# Substitutions in an antibody Fv modelled against a PAAR motif protein

A tyrosine on a strand of the target, a PAAR motif protein from Burkholderiaceae, marks the site studied here. The site also includes a nonpolar patch and a loop bearing a lysine.

Target sequence: MRDISGRDVAREGDTTDHGGTVTEGASDYTQLGIPVALDGHLVECPKCGGTYPIIATGSMTHKGKRVAYLGDKTACGAVLMRRV

Starting Fv: VH: QVQLQESGPGLVKPSQTLSLTCSFSGFSSPLSNMDAGWIRQPSGKGLEWLAHINDDDDKYYNPSLKSRLTISKDTSKNQVSLKITSVTAADTAVYFCARIIGLPLALESWGQGTLVTVSS VL: DIQMTQSTSSLSASVGDRVTITCRASQSIGNYFNWYQQKPGKAVKLLIYWAYFLQSGVPSRFSGSGSGTDYTLTISSLQQEDFATYFCQQSYGNSSTFGQGTKLEIK

Structure prediction before any mutation:
Amino acid sequence: MRDISGRDVAREGDTTDHGGTVTEGASDYTQLGIPVALDGHLVECPKCGGTYPIIATGSMTHKGKRVAYLGDKTACGAVLMRRV
Amino acid sequence: QVQLQESGPGLVKPSQTLSLTCSFSGFSSPLSNMDAGWIRQPSGKGLEWLAHINDDDDKYYNPSLKSRLTISKDTSKNQVSLKITSVTAADTAVYFCARIIGLPLALESWGQGTLVTVSS
Amino acid sequence: DIQMTQSTSSLSASVGDRVTITCRASQSIGNYFNWYQQKPGKAVKLLIYWAYFLQSGVPSRFSGSGSGTDYTLTISSLQQEDFATYFCQQSYGNSSTFGQGTKLEIK
Repeated sequence: MRDISGRDVAREGDTTDHGGTVTEGASDYTQLGIPVALDGHLVECPKCGGTYPIIATGSMTHKGKRVAYLGDKTACGAVLMRRV
Repeated sequence: QVQLQESGPGLVKPSQTLSLTCSFSGFSSPLSNMDAGWIRQPSGKGLEWLAHINDDDDKYYNPSLKSRLTISKDTSKNQVSLKITSVTAADTAVYFCARIIGLPLALESWGQGTLVTVSS
Repeated sequence: DIQMTQSTSSLSASVGDRVTITCRASQSIGNYFNWYQQKPGKAVKLLIYWAYFLQSGVPSRFSGSGSGTDYTLTISSLQQEDFATYFCQQSYGNSSTFGQGTKLEIK
């Protein structure tokens, strides 16, 4: 599940460059059994001391919400990354 | 929960420098993001953005006031400061500090404000 | 400089009413648009950011909509605690500006 630029979808459990974690995903839209993250899904951020939504900018949608991809940012400016 | 508190002089005479300090508290770990801004409100008036400073120490000022404003931060003390030089009665206001959400630059959490009166 | 205009300075409403407050930007600002609530003696409270995201701890009866130059704050069923002054803010430019405020009063 990649966008036109070749970026893979973000998922619940993925990390950020702030050391954060994506805590939400669409239970009805999965990649390898893991819920795909959408615009507005929440990310805990230890650097910023709060929980911030994903700002998804891609054109792909799921039930009217934009699908999030790796490289997308949260409201606090953190960049979504694959969990290692 | 992050909390902010302004500290200021209360009363300042015209032509003096107004110095304000915003103290951050409520972190369970060392503060790692101190994006912050200053806003003022004269009595019965609207909100006026003054300045903000980001985590990278970049500084942004209200262009109508820029020559009189200095924003700075001290991460060792969890403080952000604002100085306003050459004050006049027009600088009488309640002064707020606020924490900024980086990407949208929204004022996530505000202090309760401190009144500064400029009077001879 | 980007001007933010709240055309209504005061609005009267009753508990239970659906209330809309509007704000217009002098140019397109995308989603760099936020709503705040101010009550006497209380800290100013962020309600909505990025035009439509609800701030944590804000009741779901608040919602934001709009794009480009025209933005709306909606309170779906007004509560006693919602009587306050509401400010919009643009955060698109190098300097931020606020609307003049809309005071929501008991009818």

All structures and binding effects described here are computed, not measured. Numbering is sequential along each chain rather than by an antibody scheme, and binder residues are labelled VH or VL.

In the starting model, CDR-H3 meets target Y52 and A75 and the backbone of target C48. CDR-L2 and the adjoining framework cover target D39, G40, P53 and I55, while CDR-H1 rests against target K47. This design is the first lead.

## 1. VL F53->R

VL F53, in CDR-L2, lies against target G40, P53 and I55. With arginine there, predicted binding is greatly weakened relative to the current lead. No reliable complex emerges, possibly because a charged group replaces a ring on a nonpolar surface.

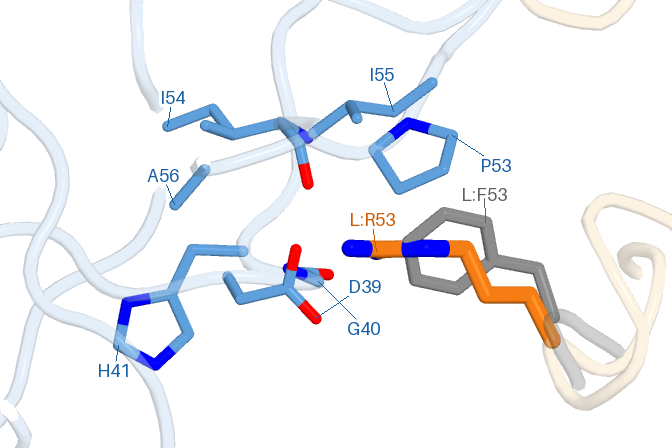
VL F53->R overlaid on the lead's pose near target G40, P53 and I55, with the old side chain gray, the new one orange and target residues blue. Each close-up shows one of several predicted models, with close polar atoms joined by dashes; the text follows the consensus of the predictions, so the two can differ.

## 2. VL Y49->R and VL F53->K

Framework residue VL Y49 shares target P53 with VL F53. Per the model, replacing them with arginine and lysine probably impairs recognition severely. The binding mode becomes uncertain. Aromatic rings pack well against proline, so their loss is a plausible cause, though the effects are not separated.

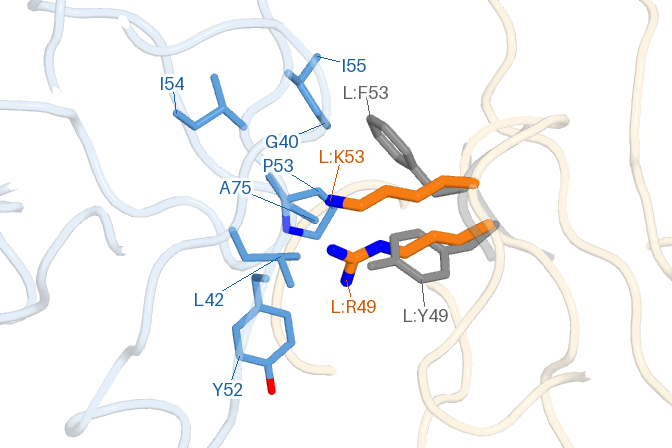
VL Y49->R and VL F53->K overlaid on the lead's pose around target G40, P53 and I55.

## 3. VH S32->Y and VL W50->L

VH S32 in CDR-H1 grazes target K47, and VL W50 in CDR-L2 covers target I55. Against the target, this pair makes for a far worse predicted binder. The Fv cannot be placed with confidence, and either added bulk near the lysine or reduced cover of the isoleucine could be responsible.

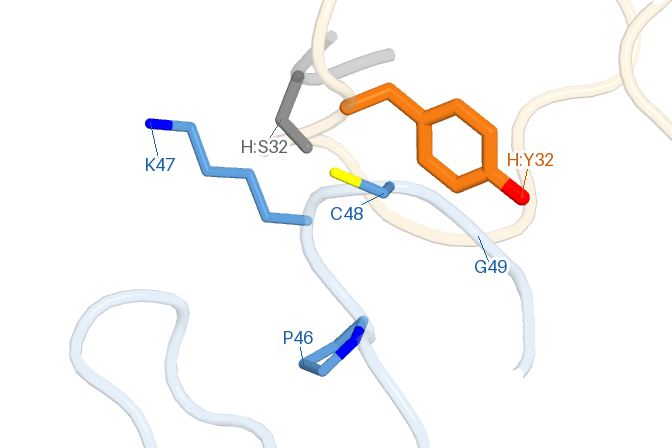
VH S32->Y beside target P46, K47, C48 and G49.

## 4. VL W50->I

Here only the tryptophan over target I55 changes. The VL W50->I form is predicted to grip the target far less tightly, and it has no dependable pose. Isoleucine is also nonpolar, which suggests that the broad, flat ring supplies more than hydrophobicity.

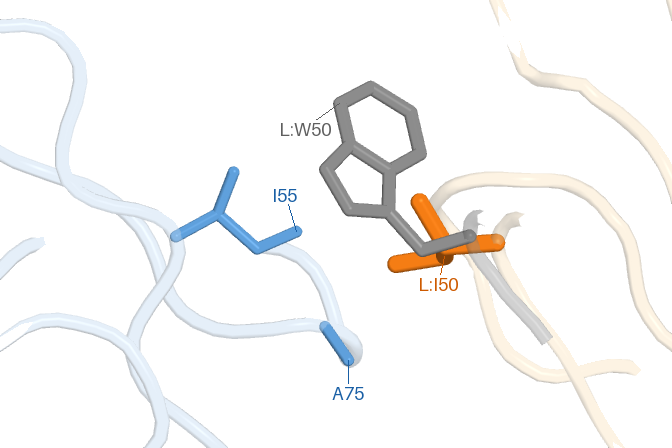
VL W50->I near target I55 and A75.

## 5. VH L105->R

VH L105 sits in CDR-H3 without lasting target contact. With arginine there, the Fv is expected to bind more readily, and this variant becomes the current lead. The arginine makes no persistent contact either, so the contacts do not explain the gain.

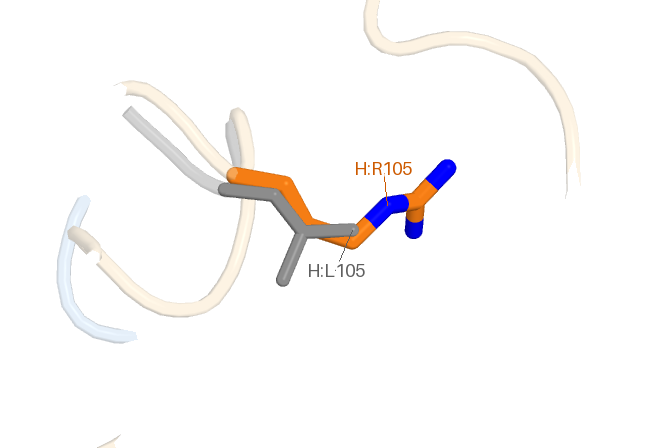
VH L105->R, with no target residue near enough to draw.

## 6. VH L103->F

In the current lead, VH L103 of CDR-H3 touches target I55 and A75 and forms a main-chain hydrogen bond with the latter. For the phenylalanine variant, predicted affinity falls.

The ring contacts target I55, K73 and G77, and the main-chain bond moves to target C76. Elsewhere, VH S28 gains a hydrogen bond to the backbone of target G49, VH D55 a salt bridge to target K47, and VL Y49 contact with target A75. VH I101, however, leaves target Y52. The larger side chain seems to shift the loop at a cost that the new contacts do not repay.

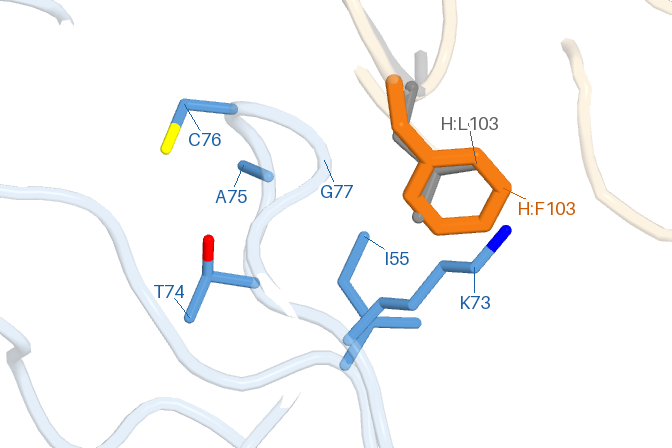
VH L103->F among target I55, K73, A75, C76 and G77.

## 7. VL F53->K

VL F53 spans target D39, G40, P53 and I55 in the current lead. With lysine substituted alone, computed binding is much weaker and no trustworthy pose results. The nearby target aspartate apparently does not make a positive charge an adequate replacement for the ring, in agreement with the arginine variant.

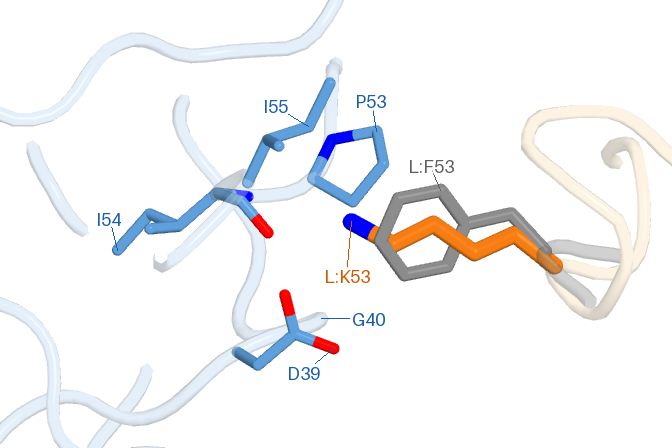
VL F53->K overlaid on the lead's pose by target D39, G40, P53 and I55.

## 8. VL W50->L

Leucine now replaces the tryptophan on target I55 without an accompanying substitution. Per the model, this probably impairs recognition, and the new contacts remain unresolved. As with isoleucine, a smaller aliphatic side chain likely covers the patch less well.

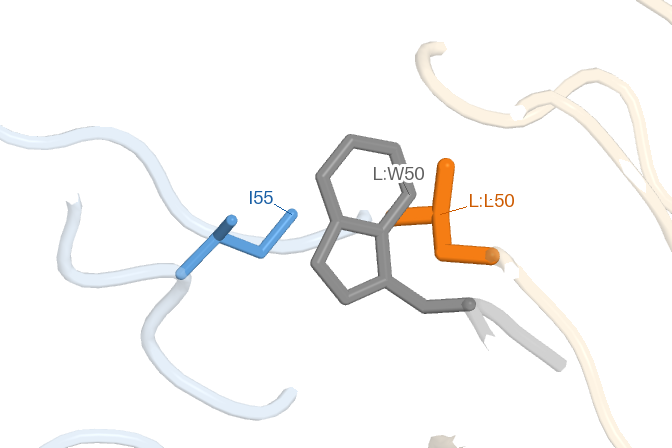
VL W50->L next to target I55.

## 9. VH R99->Q and VH L103->D

In CDR-H3, VH R99 hydrogen-bonds to the backbone of target C48, while VH L103 engages target I55 and A75. Together, the substitutions make for a far worse predicted binder with no well-defined placement. Glutamine may fall short of the backbone, and aspartate would bring charge to a nonpolar contact, but neither effect is isolated.

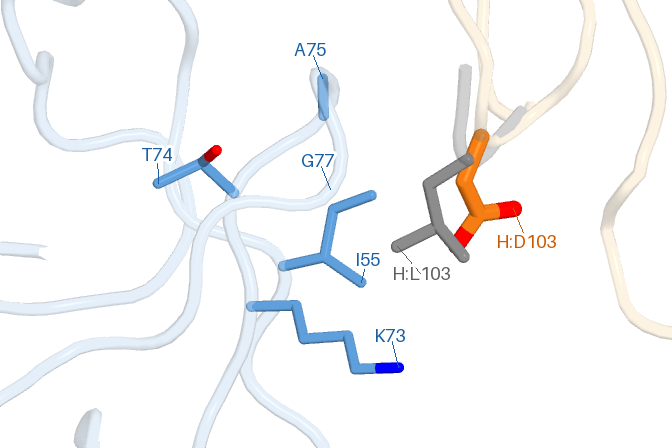
VH L103->D overlaid on the lead's pose near target I55, K73 and A75.

## 10. VH D55->S and VL Y32->W

VH D55 in CDR-H2 only brushes target K47, and VL Y32 in CDR-L1 has no consistent target contact. The doubly substituted form is modelled to grip far less tightly, in an uncertain orientation. Losing an acid near the lysine may matter, as may the bulk of tryptophan.

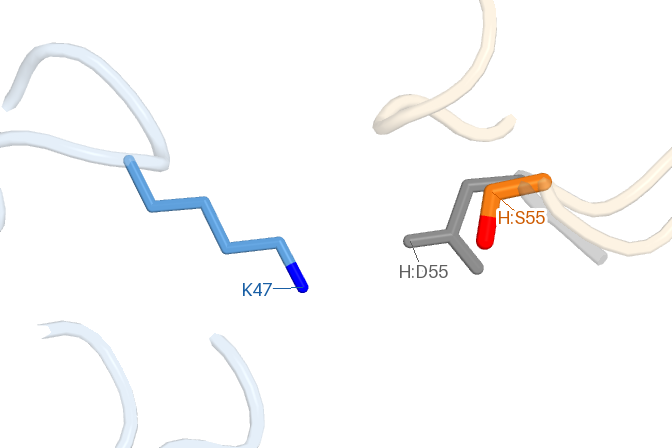
VH D55->S overlaid on the lead's pose beside target K47.

## 11. VH S29->D and VH G102->V

VH S29 in CDR-H1 lightly touches target P46 and K47, and VH G102 in CDR-H3 skims target A75 and C76. Carrying both substitutions, the Fv is expected to bind much less readily. No convincing complex forms in the model. Either small residue may occupy a space that admits little else.

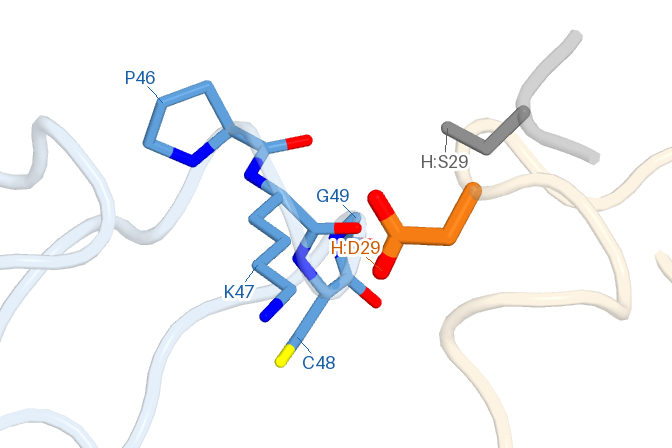
VH S29->D overlaid on the lead's pose along target P46, K47 and C48.

## 12. VH R99->K and VL Y49->N

VH R99 bonds to the backbone of target C48, and VL Y49 leans on target P53. For this variant, predicted affinity falls steeply and the pose is unreliable. Lysine keeps the charge but lacks arginine's reach and bonding geometry, while asparagine removes a ring. Either could account for the loss.

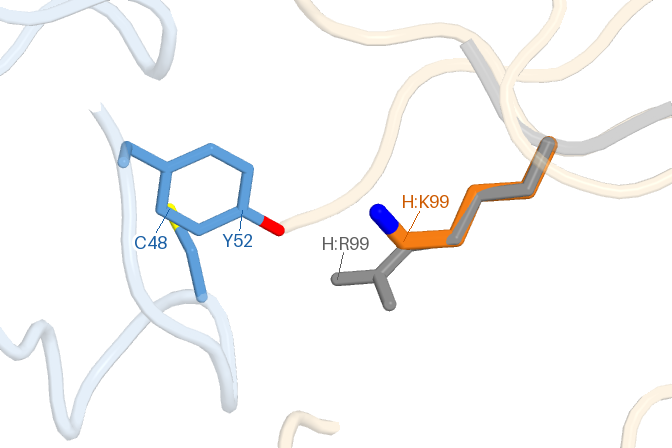
VH R99->K overlaid on the lead's pose near target C48 and Y52.

## 13. VH S29->E

The serine at the edge of target P46 and K47 now changes alone. Computed binding is sharply weakened relative to the current lead, with no settled pose. Although glutamate could in principle pair with the lysine, its size or charge appears to suit this loop poorly.

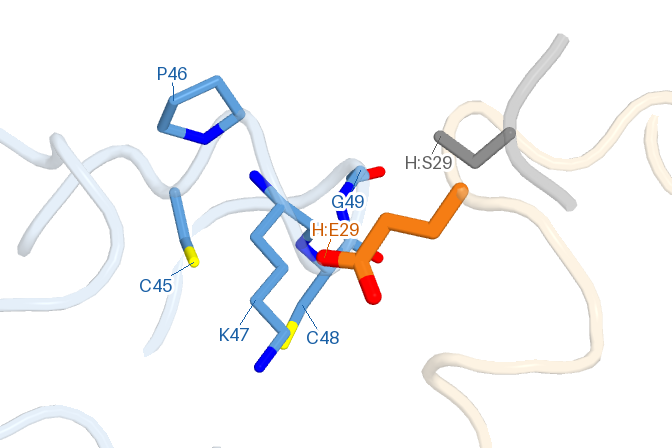
VH S29->E overlaid on the lead's pose by target P46, K47 and C48.

## 14. VH P104->E

VH P104 in CDR-H3 rests on target A75. Per the model, glutamate here probably impairs recognition severely. Its contacts cannot be assigned, but burying a carboxylate against alanine would likely be costly.

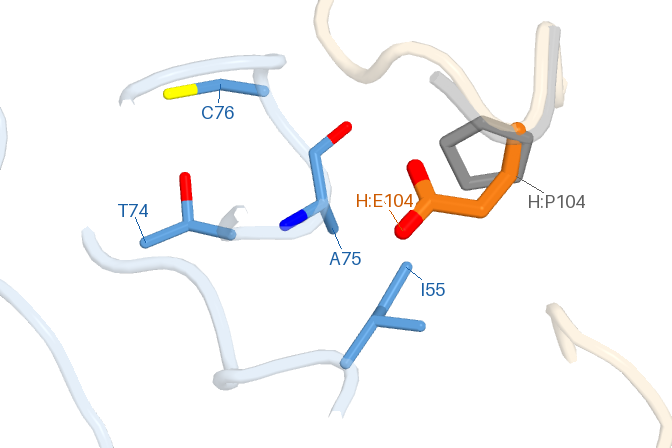
VH P104->E overlaid on the lead's pose near target I55, A75 and C76.

## 15. VH D56->K and VL A51->T

Neither VH D56 in CDR-H2 nor VL A51 in CDR-L2 keeps contact with the target. The pair of substitutions makes for a far better predicted binder and joins VH L105->R in the current lead. Neither new residue steadily touches the target, so the contacts offer no explanation, and neither substitution can take sole credit.

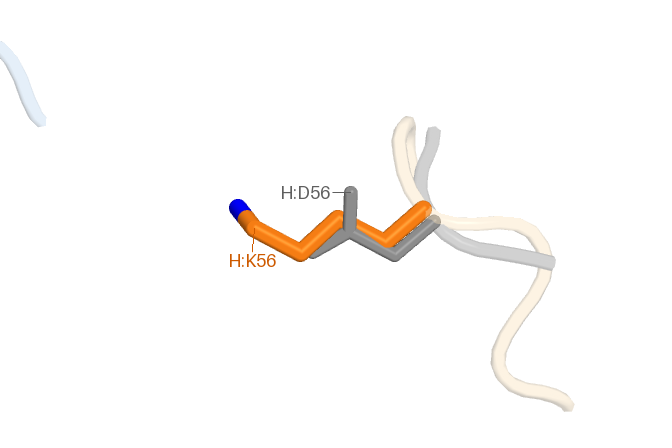
VH D56->K, with no target residue close enough to show.

## 16. VH L103->F

This substitution recurs in the updated lead, where VH L103 still touches target I55 and A75 and keeps its main-chain bond. The phenylalanine form is predicted to grip far less tightly. This time no credible pose emerges, which supports the inference that the ring fits poorly here.

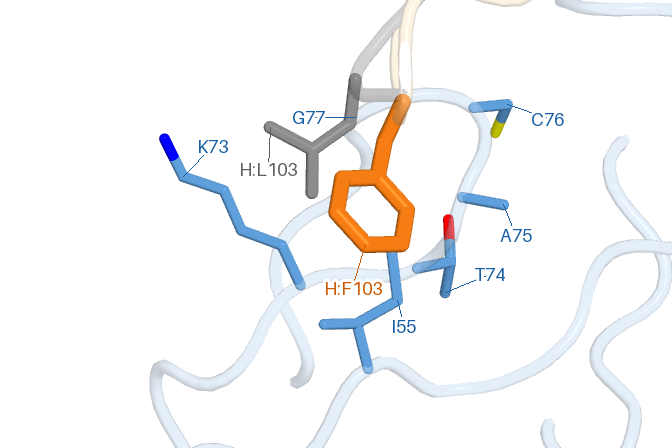
VH L103->F overlaid on the lead's pose among target I55, K73, A75 and G77.

## 17. VH P104->V

Valine replaces the proline lying against target A75. The Fv is now expected to bind much more readily, and the variant becomes the current lead.

VH V104 retains the packing and adds a main-chain hydrogen bond with target A75. VH I101 gains target C76, VH L103 shifts its packing from target I55 and A75 to K73 and G77, and VH S29 loses contact with target C48. Valine has the backbone NH that proline lacks, which probably enables the bond. Glutamate has one too, so a compact nonpolar side chain also appears to matter.

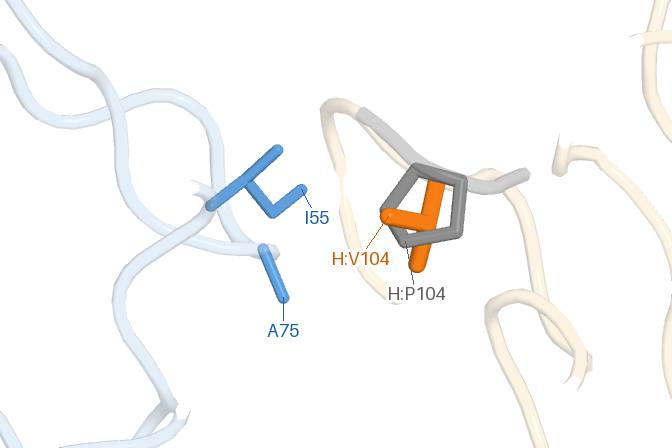
VH P104->V beside target I55 and A75.

## The resulting design

The best design overall carries VH D56->K, VH P104->V, VH L105->R and VL A51->T. It is predicted to bind far better than the start, with a confidently modelled interface.

Final Fv: VH: QVQLQESGPGLVKPSQTLSLTCSFSGFSSPLSNMDAGWIRQPSGKGLEWLAHINDKDDKYYNPSLKSRLTISKDTSKNQVSLKITSVTAADTAVYFCARIIGLVRALESWGQGTLVTVSS VL: DIQMTQSTSSLSASVGDRVTITCRASQSIGNYFNWYQQKPGKAVKLLIYWTYFLQSGVPSRFSGSGSGTDYTLTISSLQQEDFATYFCQQSYGNSSTFGQGTKLEIK

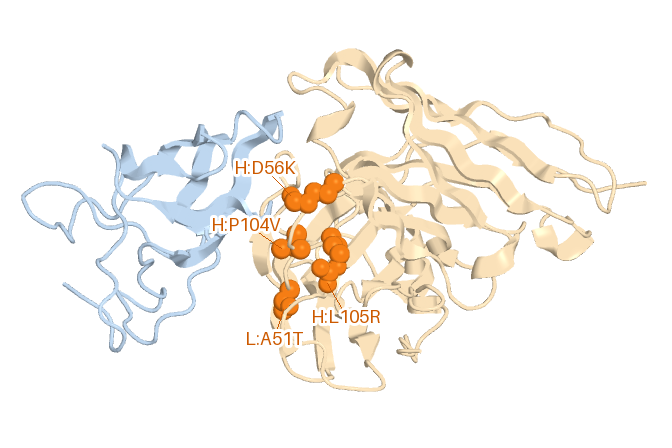
The final complex, with the target pale blue, the binder pale orange and side chains that differ from the start as orange spheres.

## What the predictions favor

The predictions favor a CDR-H3 that pairs its backbone with target A75 through aliphatic residues, VH L103 and VH V104. Target Y52 is held by packing from VH I101 and by hydrogen bonds from VH E108 and VH R99, whose arginine also reaches the backbone of target C48. Aromatic rings at VL Y49, W50 and F53 cover the patch around target P53 and I55, and VL Y52 hydrogen-bonds to target D39. At target K47, the small polar VH S29 and N33 bond to the backbone, while acidic VH D55 forms a salt bridge.

Outside direct contact, the models prefer VH R105 and the combination of VH K56 with VL T51, for reasons that remain unclear. They disfavor positive charge at VL 53, smaller aliphatic residues at VL 50, phenylalanine at VH 103, and glutamate at VH 29 or VH 104.